# A nanobody against a Gordonibacter AbiEii/AbiGii toxin family protein

The target is a nucleotidyl transferase of the AbiEii/AbiGii toxin family from Gordonibacter sp.: GLPSSYEDIVLFTKTLEEILADKLEAFACSTHIRYRDIWDMQWLMRRPTIDLEEACVLRMRKEIDYNETKTFAKGVLRLRKELPQIIEGEEFTRQMKRFLPLDQFDRTIGRAPFRAALIENMRELYERCTASF

The starting binder is a 120-residue nanobody: QVQLVESGGALVQPGGSLRLSCAASGRPVSEGTFRWYRQAPGKEREWVAYILARGGLTLYEDSVKGRFTISRDDARNTVYLQMNSLKPEDTAVYYCAARYKTIDGIEDYWGQGTQVTVSS

Co-folded model of the target and the binder:
């Protein structure tokens, strides 16, 4: 592997859109629920300068480059049904309570309007990122 | 403020070629992400091609892959869409759109469109 100082240099060059693209792919394609990625994605989606369309383009390009067809689309279909259950589920709440400081949890995941918006925003983004508009 | 002016739309026979231009003013095209959209009569506007700021990574809608090429000319501050092997179903008004990041967020700009007609 590369030296860690070299890895720090490489990580410095990733954009928020590249990070979001990677997380969108990983979350949709994983065989297990990556609860922390939900938090990371919602945080990235809320940055004032985030370009969600660019993140979708980067995700689609990675799919082409890796020659992995249809795995993402299958994941999106599954998530359309499962996202409400995941985000409203007790396991998500438990994981986020362990991960987040209590005050941050109470202002975000702990609030029903926040979770409802999160479900809708994630669904909308995944539909947008599924090929061809 | 950024302004976009499309040109190059014309009537062409099936199998022909056209090059559309999107001339930008106000900011360098290299700093923006540029897209071409098209809208046929009675249909919703659809995305055609994308070119990212810096680096020039491109992506195409499936029906145009291998026939259309999006490119950027920094010196002329212009984005192009080269359209080859044109088909009647490519008939549409083509729109150029740009997205730039600002201090406060994202700003989108659209051109007025240029008509492409592919017909015998």
């Amino acid at each position: 592997g590369l030296p860690s100082s070299y890895e720090d240099i490489v990580l410095f060059t990733k954009t928020l859109e590249e990070i979001l693209a990677d997380k969108l792919e990983a979350f949709a394609c994983s065989t297990h629920i990556r609860y922390r990625d939900i938090w990371d994605m919602q945080w990235l989606m809320r940055r004032p300068t985030i370009d969600l369309e660019e993140a979708c383009v980067l995700r689609m390009r990675k799919e082409i480059d890796y020659n992995e067809t249809k795995t993402f689309a299958k994941g999106v279909l599954r998530l359309r049904k499962e996202l409400p259950q995941i985000i409203e589920g007790e396991e998500f709440t438990r994981q986020m309570k362990r991960f987040l400081p209590l005050d941050q949890f109470d202002r975000t995941i702990g609030r029903a309007p926040f979770r409802a918006a999160l479900i809708e925003n994630m669904r909308e983004l995944y539909e947008r990122c599924t090929a061809s508009f | 403020q950024v302004q976009l002016v499309e040109s190059g739309g014309a009537l062409v026979q099936p199998g022909g070629s056209l090059r559309l231009s999107c001339a930008a003013s106000g900011r360098p095209v290299s700093e923006g992400t540029f897209r071409w959209y098209r809208q046929a009569p009675g249909k919703e506007r659809e995305w055609v091609a994308y070119i990212l700021a810096r680096g020039g990574l491109t992506l195409y809608e499936d029906s145009v892959k291998g026939r259309f090429t999006i490119s950027r000319d920094d010196a002329r501050n212009t984005v192009y869409l080269q359209m080859n092997s044109l088909k009647p179903e490519d008939t549409a008004v083509y729109y150029c759109a740009a997205r730039y990041k600002t201090i406060d967020g994202i700003e989108d700009y659209w051109g007025q469109g240029t008509q492409v007609t592919v017909s015998s």

Residues are numbered sequentially along each chain, without an antibody numbering scheme. The site centres on a target helix carrying acidic Glu53 and Glu54, then hydrophobic Val57, Leu58 and Met60, then Arg61. Nearby are the target's Glu17 and its loop from Pro48 to Asp51. The nanobody's CDR2 lies along the helix, CDR1 meets its acidic end, and CDR3 reaches the loop and Glu17.

All structures and outcomes here are predictions from a structural model, plausible but untested by experiment. Each variant is made from the best design so far, which I call the working design.

## CDR2 along the helix

L57V shortens binder Leu57, which rests against target Arg61. Following this substitution, the target is predicted to be bound better than by the starting design. Valine keeps the same contact, perhaps at a lower cost in side-chain freedom. L57V is carried forward.

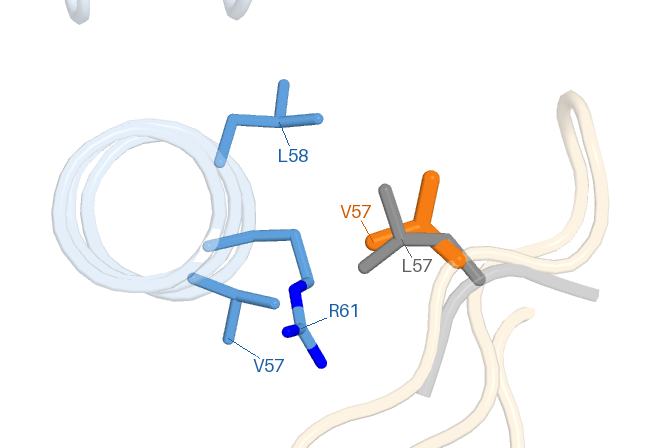
L57V beside target Val57, Leu58 and Arg61, with the old side chain gray, the new one orange and target residues blue. These views use one predicted model apiece and draw its polar contacts as dashes; the text goes by what most predictions agree on, which may be fewer bonds.

Y50V replaces binder Tyr50, which hydrogen-bonds to target Glu53 and lies against both it and target Val57. Relative to the working design, this makes a better binder in the model. The new valine touches target Val57 and Phe133, suggesting that a compact hydrophobic fit matters more here than the hydrogen bond. We keep Y50V.

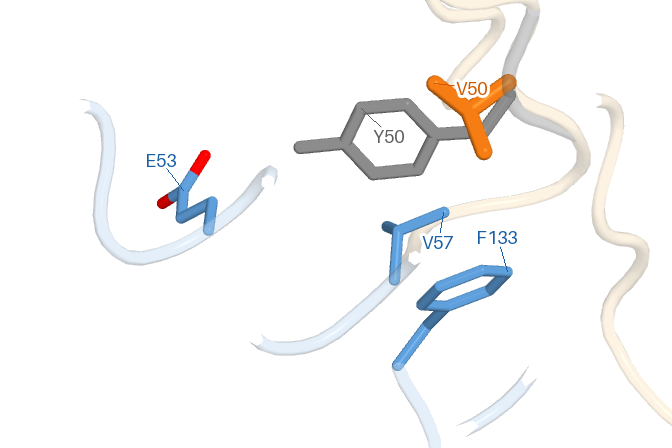
Y50V with target Glu53, Val57 and Phe133.

## The acidic face

K101Y puts tyrosine in place of CDR3's Lys101, which forms a salt bridge with target Glu17. If it goes ahead, the working design is expected to remain by far the better binder. The model cannot place the variant reliably, so lost charge pairing is only a likely explanation. Lysine stays.

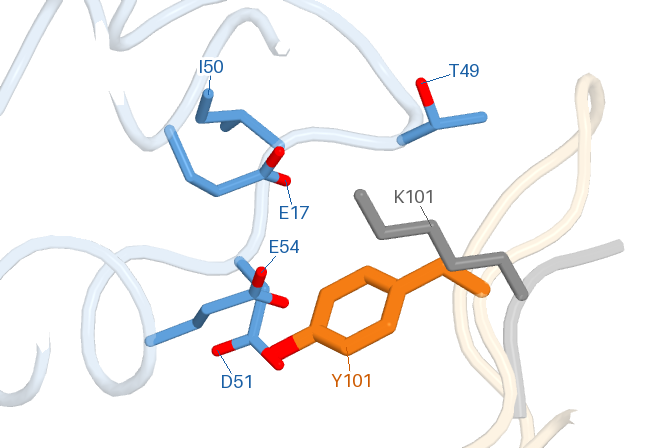
K101Y laid onto the earlier design's pose, near target Glu17, Asp51 and Glu54.

K101N exchanges the same partner of target Glu17 for a small polar amide. The predicted consequence for complex formation is a large loss. Again no dependable pose emerges. Polarity alone seems insufficient, since asparagine has neither lysine's reach nor its charge.

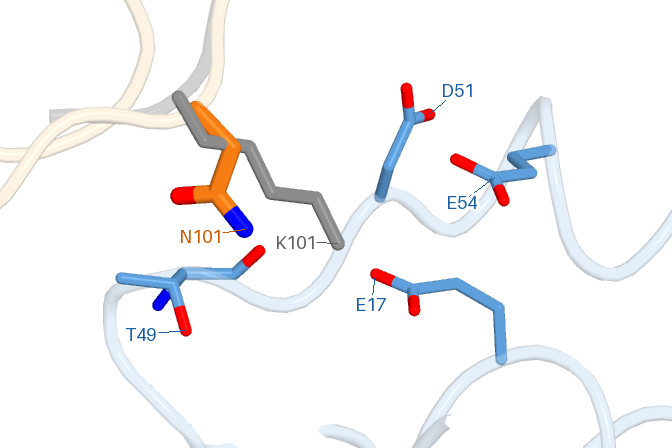
K101N laid onto the earlier design's pose, near target Glu17, Thr49, Asp51 and Glu54.

T33Y enlarges CDR1's Thr33, which only grazes target Glu54. For this variant, we'd expect weaker binding than the working design's. Yet the tyrosine hydrogen-bonds to target Asp51 and lies against Asp51 and Glu54, while binder Lys101 gains a salt bridge to that glutamate. These contacts don't explain the loss, and the substitution is dropped.

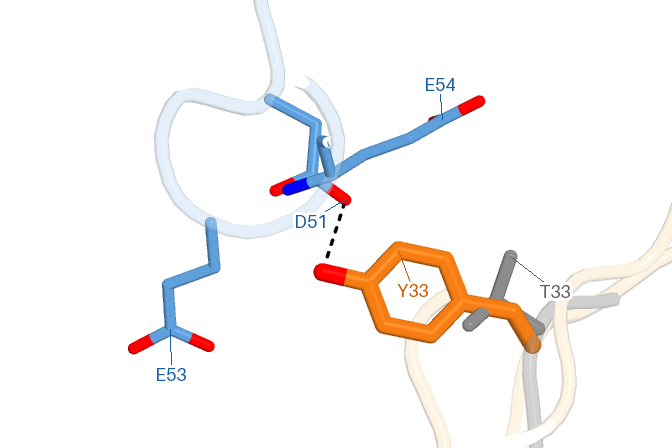
T33Y with target Asp51, Glu53 and Glu54.

## CDR3 against the target loop

I106H changes binder Ile106, which sits against target Thr49 and Asp51. For predicted binding, it makes little difference. Histidine contacts the target loop from Thr49 to Asp51 and hydrogen-bonds to the backbone of Thr49 and Ile50, but binder Arg99 loses its salt bridge to target Glu53. The gains and loss may cancel, and histidine is not adopted.

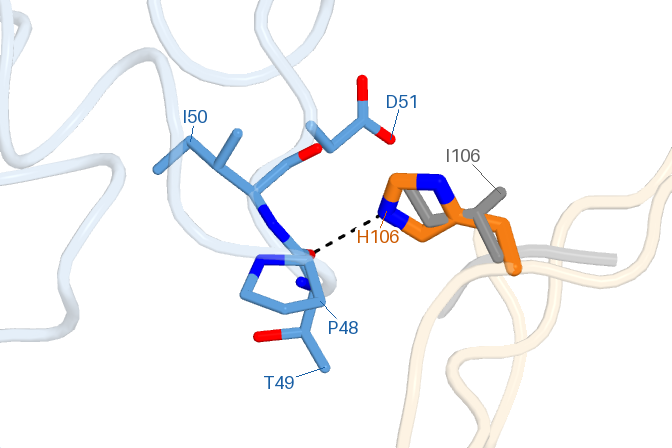
I106H with target Pro48, Thr49, Ile50 and Asp51.

I106L moves the branch point of that same side chain over target Thr49 and Asp51. After this substitution, the model has the target bound better than by the working design. The contact partners are unchanged, so I can only suppose that leucine's shape fits them more comfortably. I106L joins the working design.

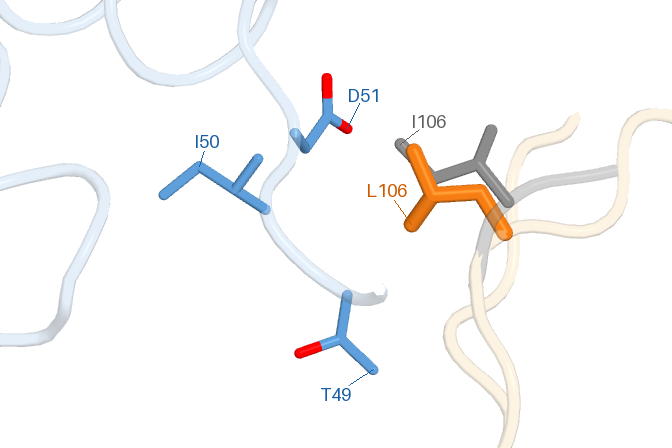
I106L with target Thr49, Ile50 and Asp51.

## Packing across helix and loop

L52N puts an amide at CDR2's Leu52, which nestles among target Glu54, Val57 and Leu58. Compared with the working design, it makes a far poorer predicted binder. The nanobody adopts a different pose, with the asparagine hydrogen-bonded to the backbone of target Arg128. Leucine probably anchors the original pose by covering the helix's hydrophobic patch, and it stays.

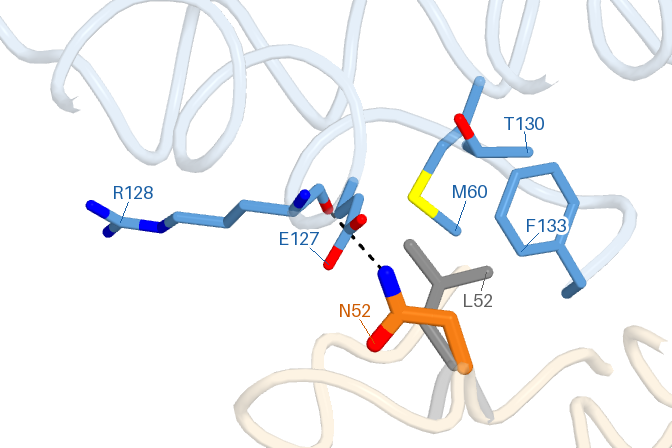
L52N with the old binder laid onto the new pose, near target Met60, Arg128 and Phe133.

G105I adds a branched side chain at CDR3's Gly105, which brushes target Pro48 and Thr49. With this change, the working design is predicted to remain much the better binder. The pose changes, leaving the isoleucine in faint contact with target Arg128. Its bulk may be incompatible with the original CDR3 arrangement.

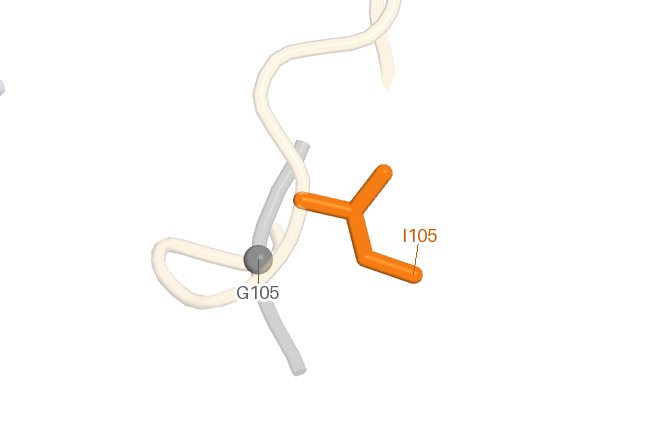
G105I with the old binder laid onto the new pose and no target residue close enough to draw.

L106Y introduces an aromatic ring where binder Leu106 meets target Thr49 and Asp51. The computed effect on binding is a large loss. Tyrosine scarcely reaches target Ile50 and Asp51. Binder Val57 picks up target Leu58, but binder Arg54 loses its hydrogen bond to the backbone of target Thr13. Since histidine is tolerated here, I suspect tyrosine's size more than its aromaticity. Leucine remains.

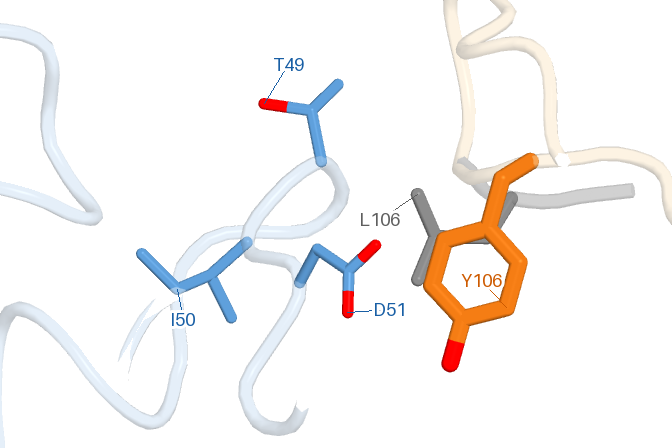
L106Y with target Thr49, Ile50 and Asp51.

L59V trims CDR2's Leu59, which covers target Val57 and Met60. Here we'd expect binding to be weaker than the working design's. Valine touches the same residues, though its shorter reach may cover them less well. We retain leucine.

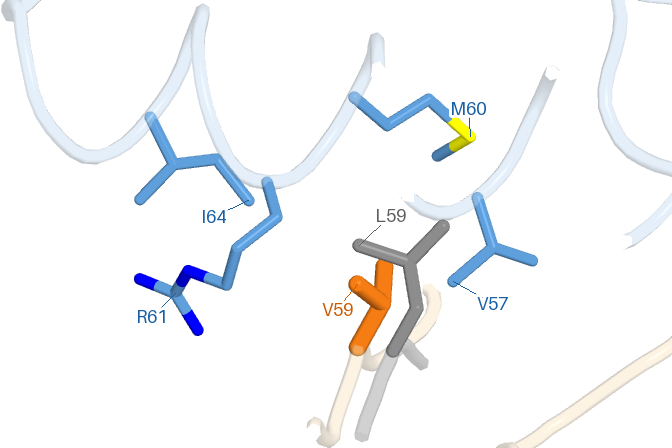
L59V with target Val57, Met60, Arg61 and Ile64.

## Around target Asp51 and Thr49

R99Y replaces CDR3's Arg99, a salt-bridge partner of target Asp51. For modelled binding, this is very harmful. The pose shifts, with tyrosine against target Glu53. Binder Arg54 loses its hydrogen bond to target Thr13, and binder Leu106 comes off target Thr49. Arginine's charge probably holds the wider interface in register, and it stays.

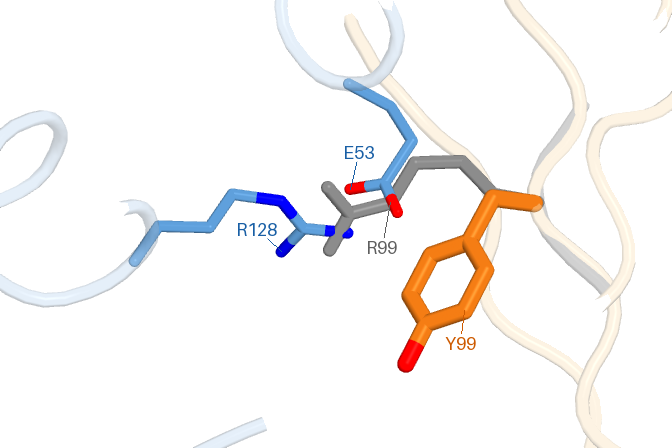
R99Y with the old binder laid onto the new pose, near target Glu53 and Arg128.

I103L alters CDR3's Ile103, which only skims target Thr49. Afterwards, the target is predicted to be bound about as well as by the working design. Leucine is just as peripheral, so branching presumably matters little. It is not carried forward.

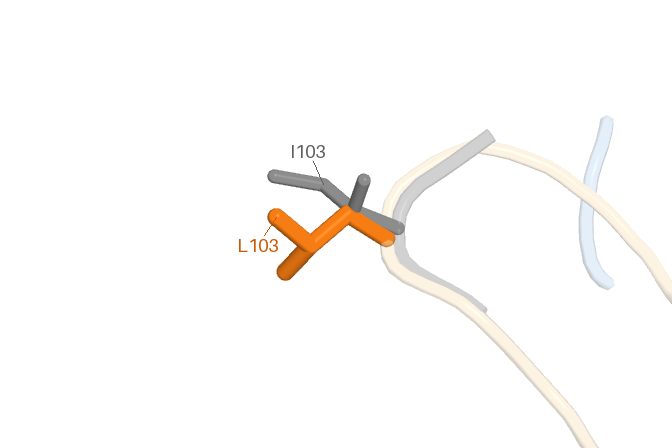
I103L, with no target residue close enough to draw.

T33N returns to binder Thr33 and its glancing contact with target Glu54. Relative to the working design, it gives a better predicted binder. Asparagine hydrogen-bonds to target Asp51 and Glu54, and binder Arg35 now settles against target Glu53. Tyrosine also donates a hydrogen bond here, so the advantage probably lies in a compact donor that serves both acids. We keep T33N.

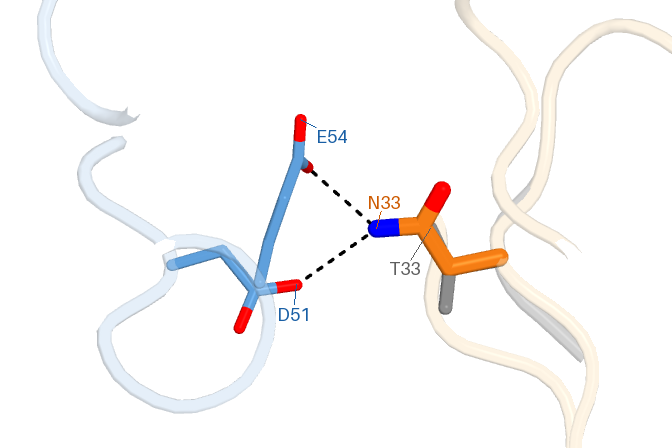
T33N with target Asp51 and Glu54.

T102I makes CDR3's Thr102, in marginal contact with target Thr49, more hydrophobic. If it goes ahead, the working design is roughly matched in predicted binding. Isoleucine also only grazes that residue, apparently finding little surface to bury. Threonine stays.

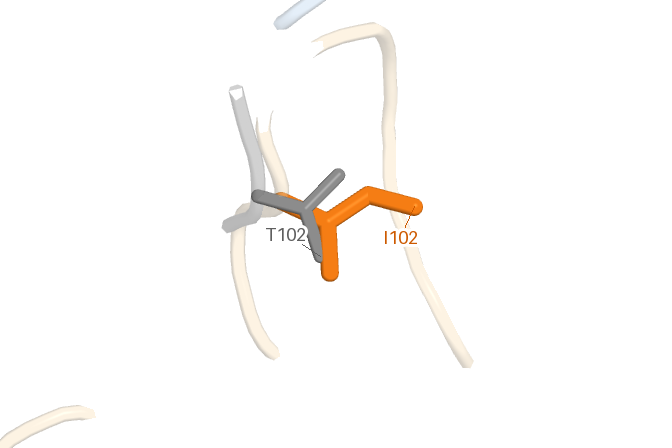
T102I, with no target residue close enough to draw.

G105N places an amide at binder Gly105, on the fringe of target Pro48 and Thr49. The model shows essentially no consequence for complex formation. Asparagine keeps those light contacts, although binder Arg99 loses its salt bridge to target Glu53. It may accept a glycine-like backbone conformation more readily than isoleucine does, but it is not adopted.

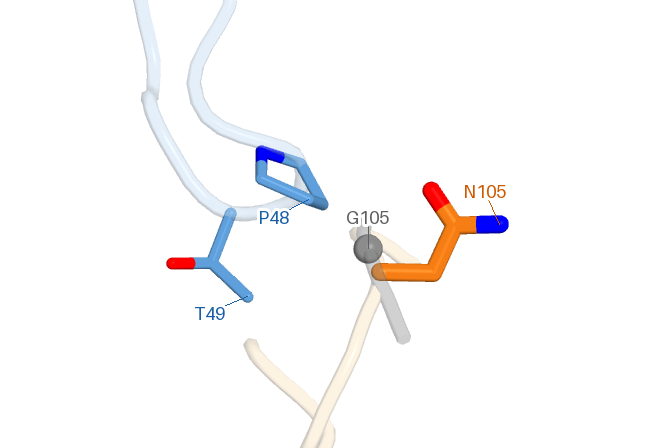
G105N with target Pro48 and Thr49.

## CDR3 between target Glu17 and Pro48

K101Y, now in a binder carrying Asn33 and Leu106, replaces the lysine paired with target Glu17. We'd expect this variant to bind far more weakly than the working design. Once more it has no reliable pose, suggesting that the gains elsewhere cannot stand in for this salt bridge. Lysine is retained.

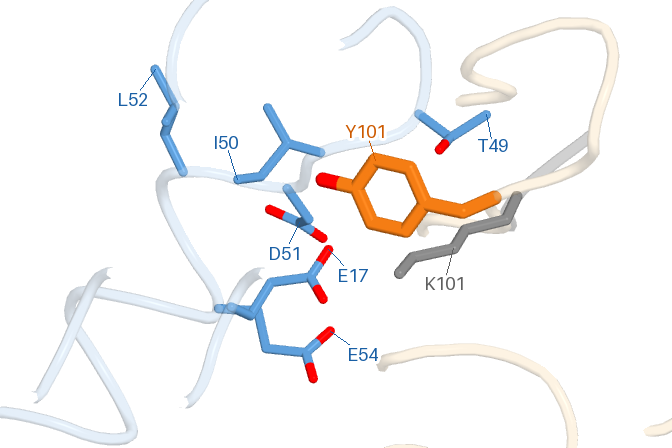
K101Y laid onto the earlier design's pose, near target Glu17, Asp51, Leu52 and Glu54.

G105S gives binder Gly105 a small side chain where it brushes target Pro48 and Thr49. For predicted binding, this is inconsequential. Serine touches both just as lightly, consistent with a position that admits small polar residues without profiting from them. Glycine stays.

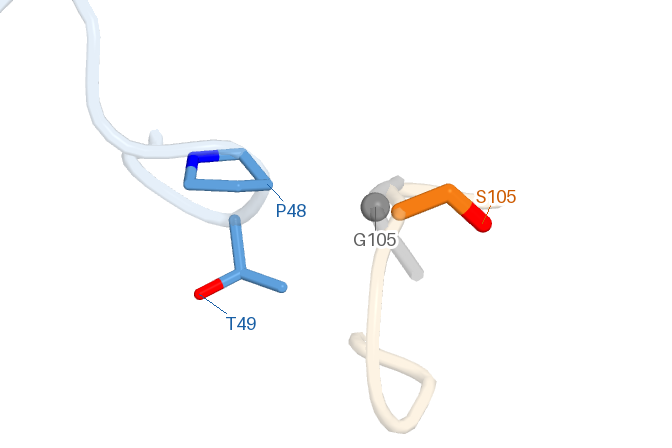
G105S with target Pro48 and Thr49.

## The whole interface

The best design carries T33N, Y50V, L57V and I106L. It is predicted to bind far better than the start, with a confidently modelled interface.

Its sequence is: QVQLVESGGALVQPGGSLRLSCAASGRPVSEGNFRWYRQAPGKEREWVAVILARGGVTLYEDSVKGRFTISRDDARNTVYLQMNSLKPEDTAVYYCAARYKTIDGLEDYWGQGTQVTVSS

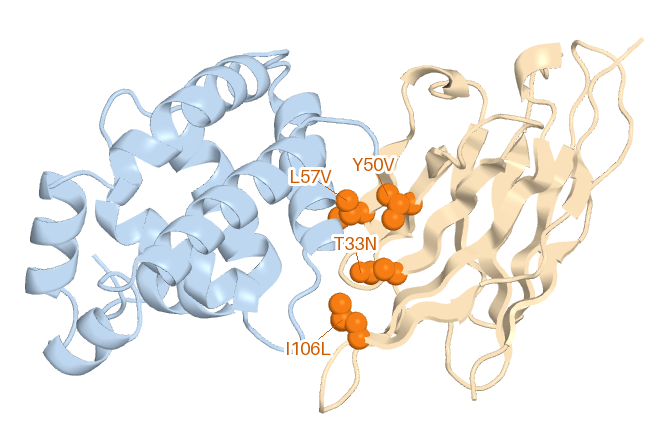
The final complex, with the target pale blue, the binder pale orange and side chains that differ from the start as orange spheres.

Along the target helix, the predictions favor aliphatic side chains sized to each position. The binder's Leu52 covers target Glu54, Val57 and Leu58, and its Leu59 covers target Val57 and Met60. Smaller valines suit binder positions 50 and 57, against target Val57 and Arg61 respectively. On the target loop, leucine at binder position 106 is preferred against Asp51.

The target's acidic residues call for positive charges and a compact hydrogen-bond donor: binder Lys101 for target Glu17, binder Arg99 for target Asp51 and Glu53, and binder Asn33 for target Asp51 and Glu54. The binder's Arg35, Trp47, Arg54 and Thr58 also engage target Glu53, Phe133, Glu18 and Arg61 respectively, though no variant tests them.

On the binder, the predictions argue against removing the charge at 99 or 101, making 52 polar, shortening 59, or placing tyrosine at 33 or 106 or isoleucine at 105. Positions 102 and 103 tolerate the substitutions tried, and 105 accepts small polar residues, all without predicted gain.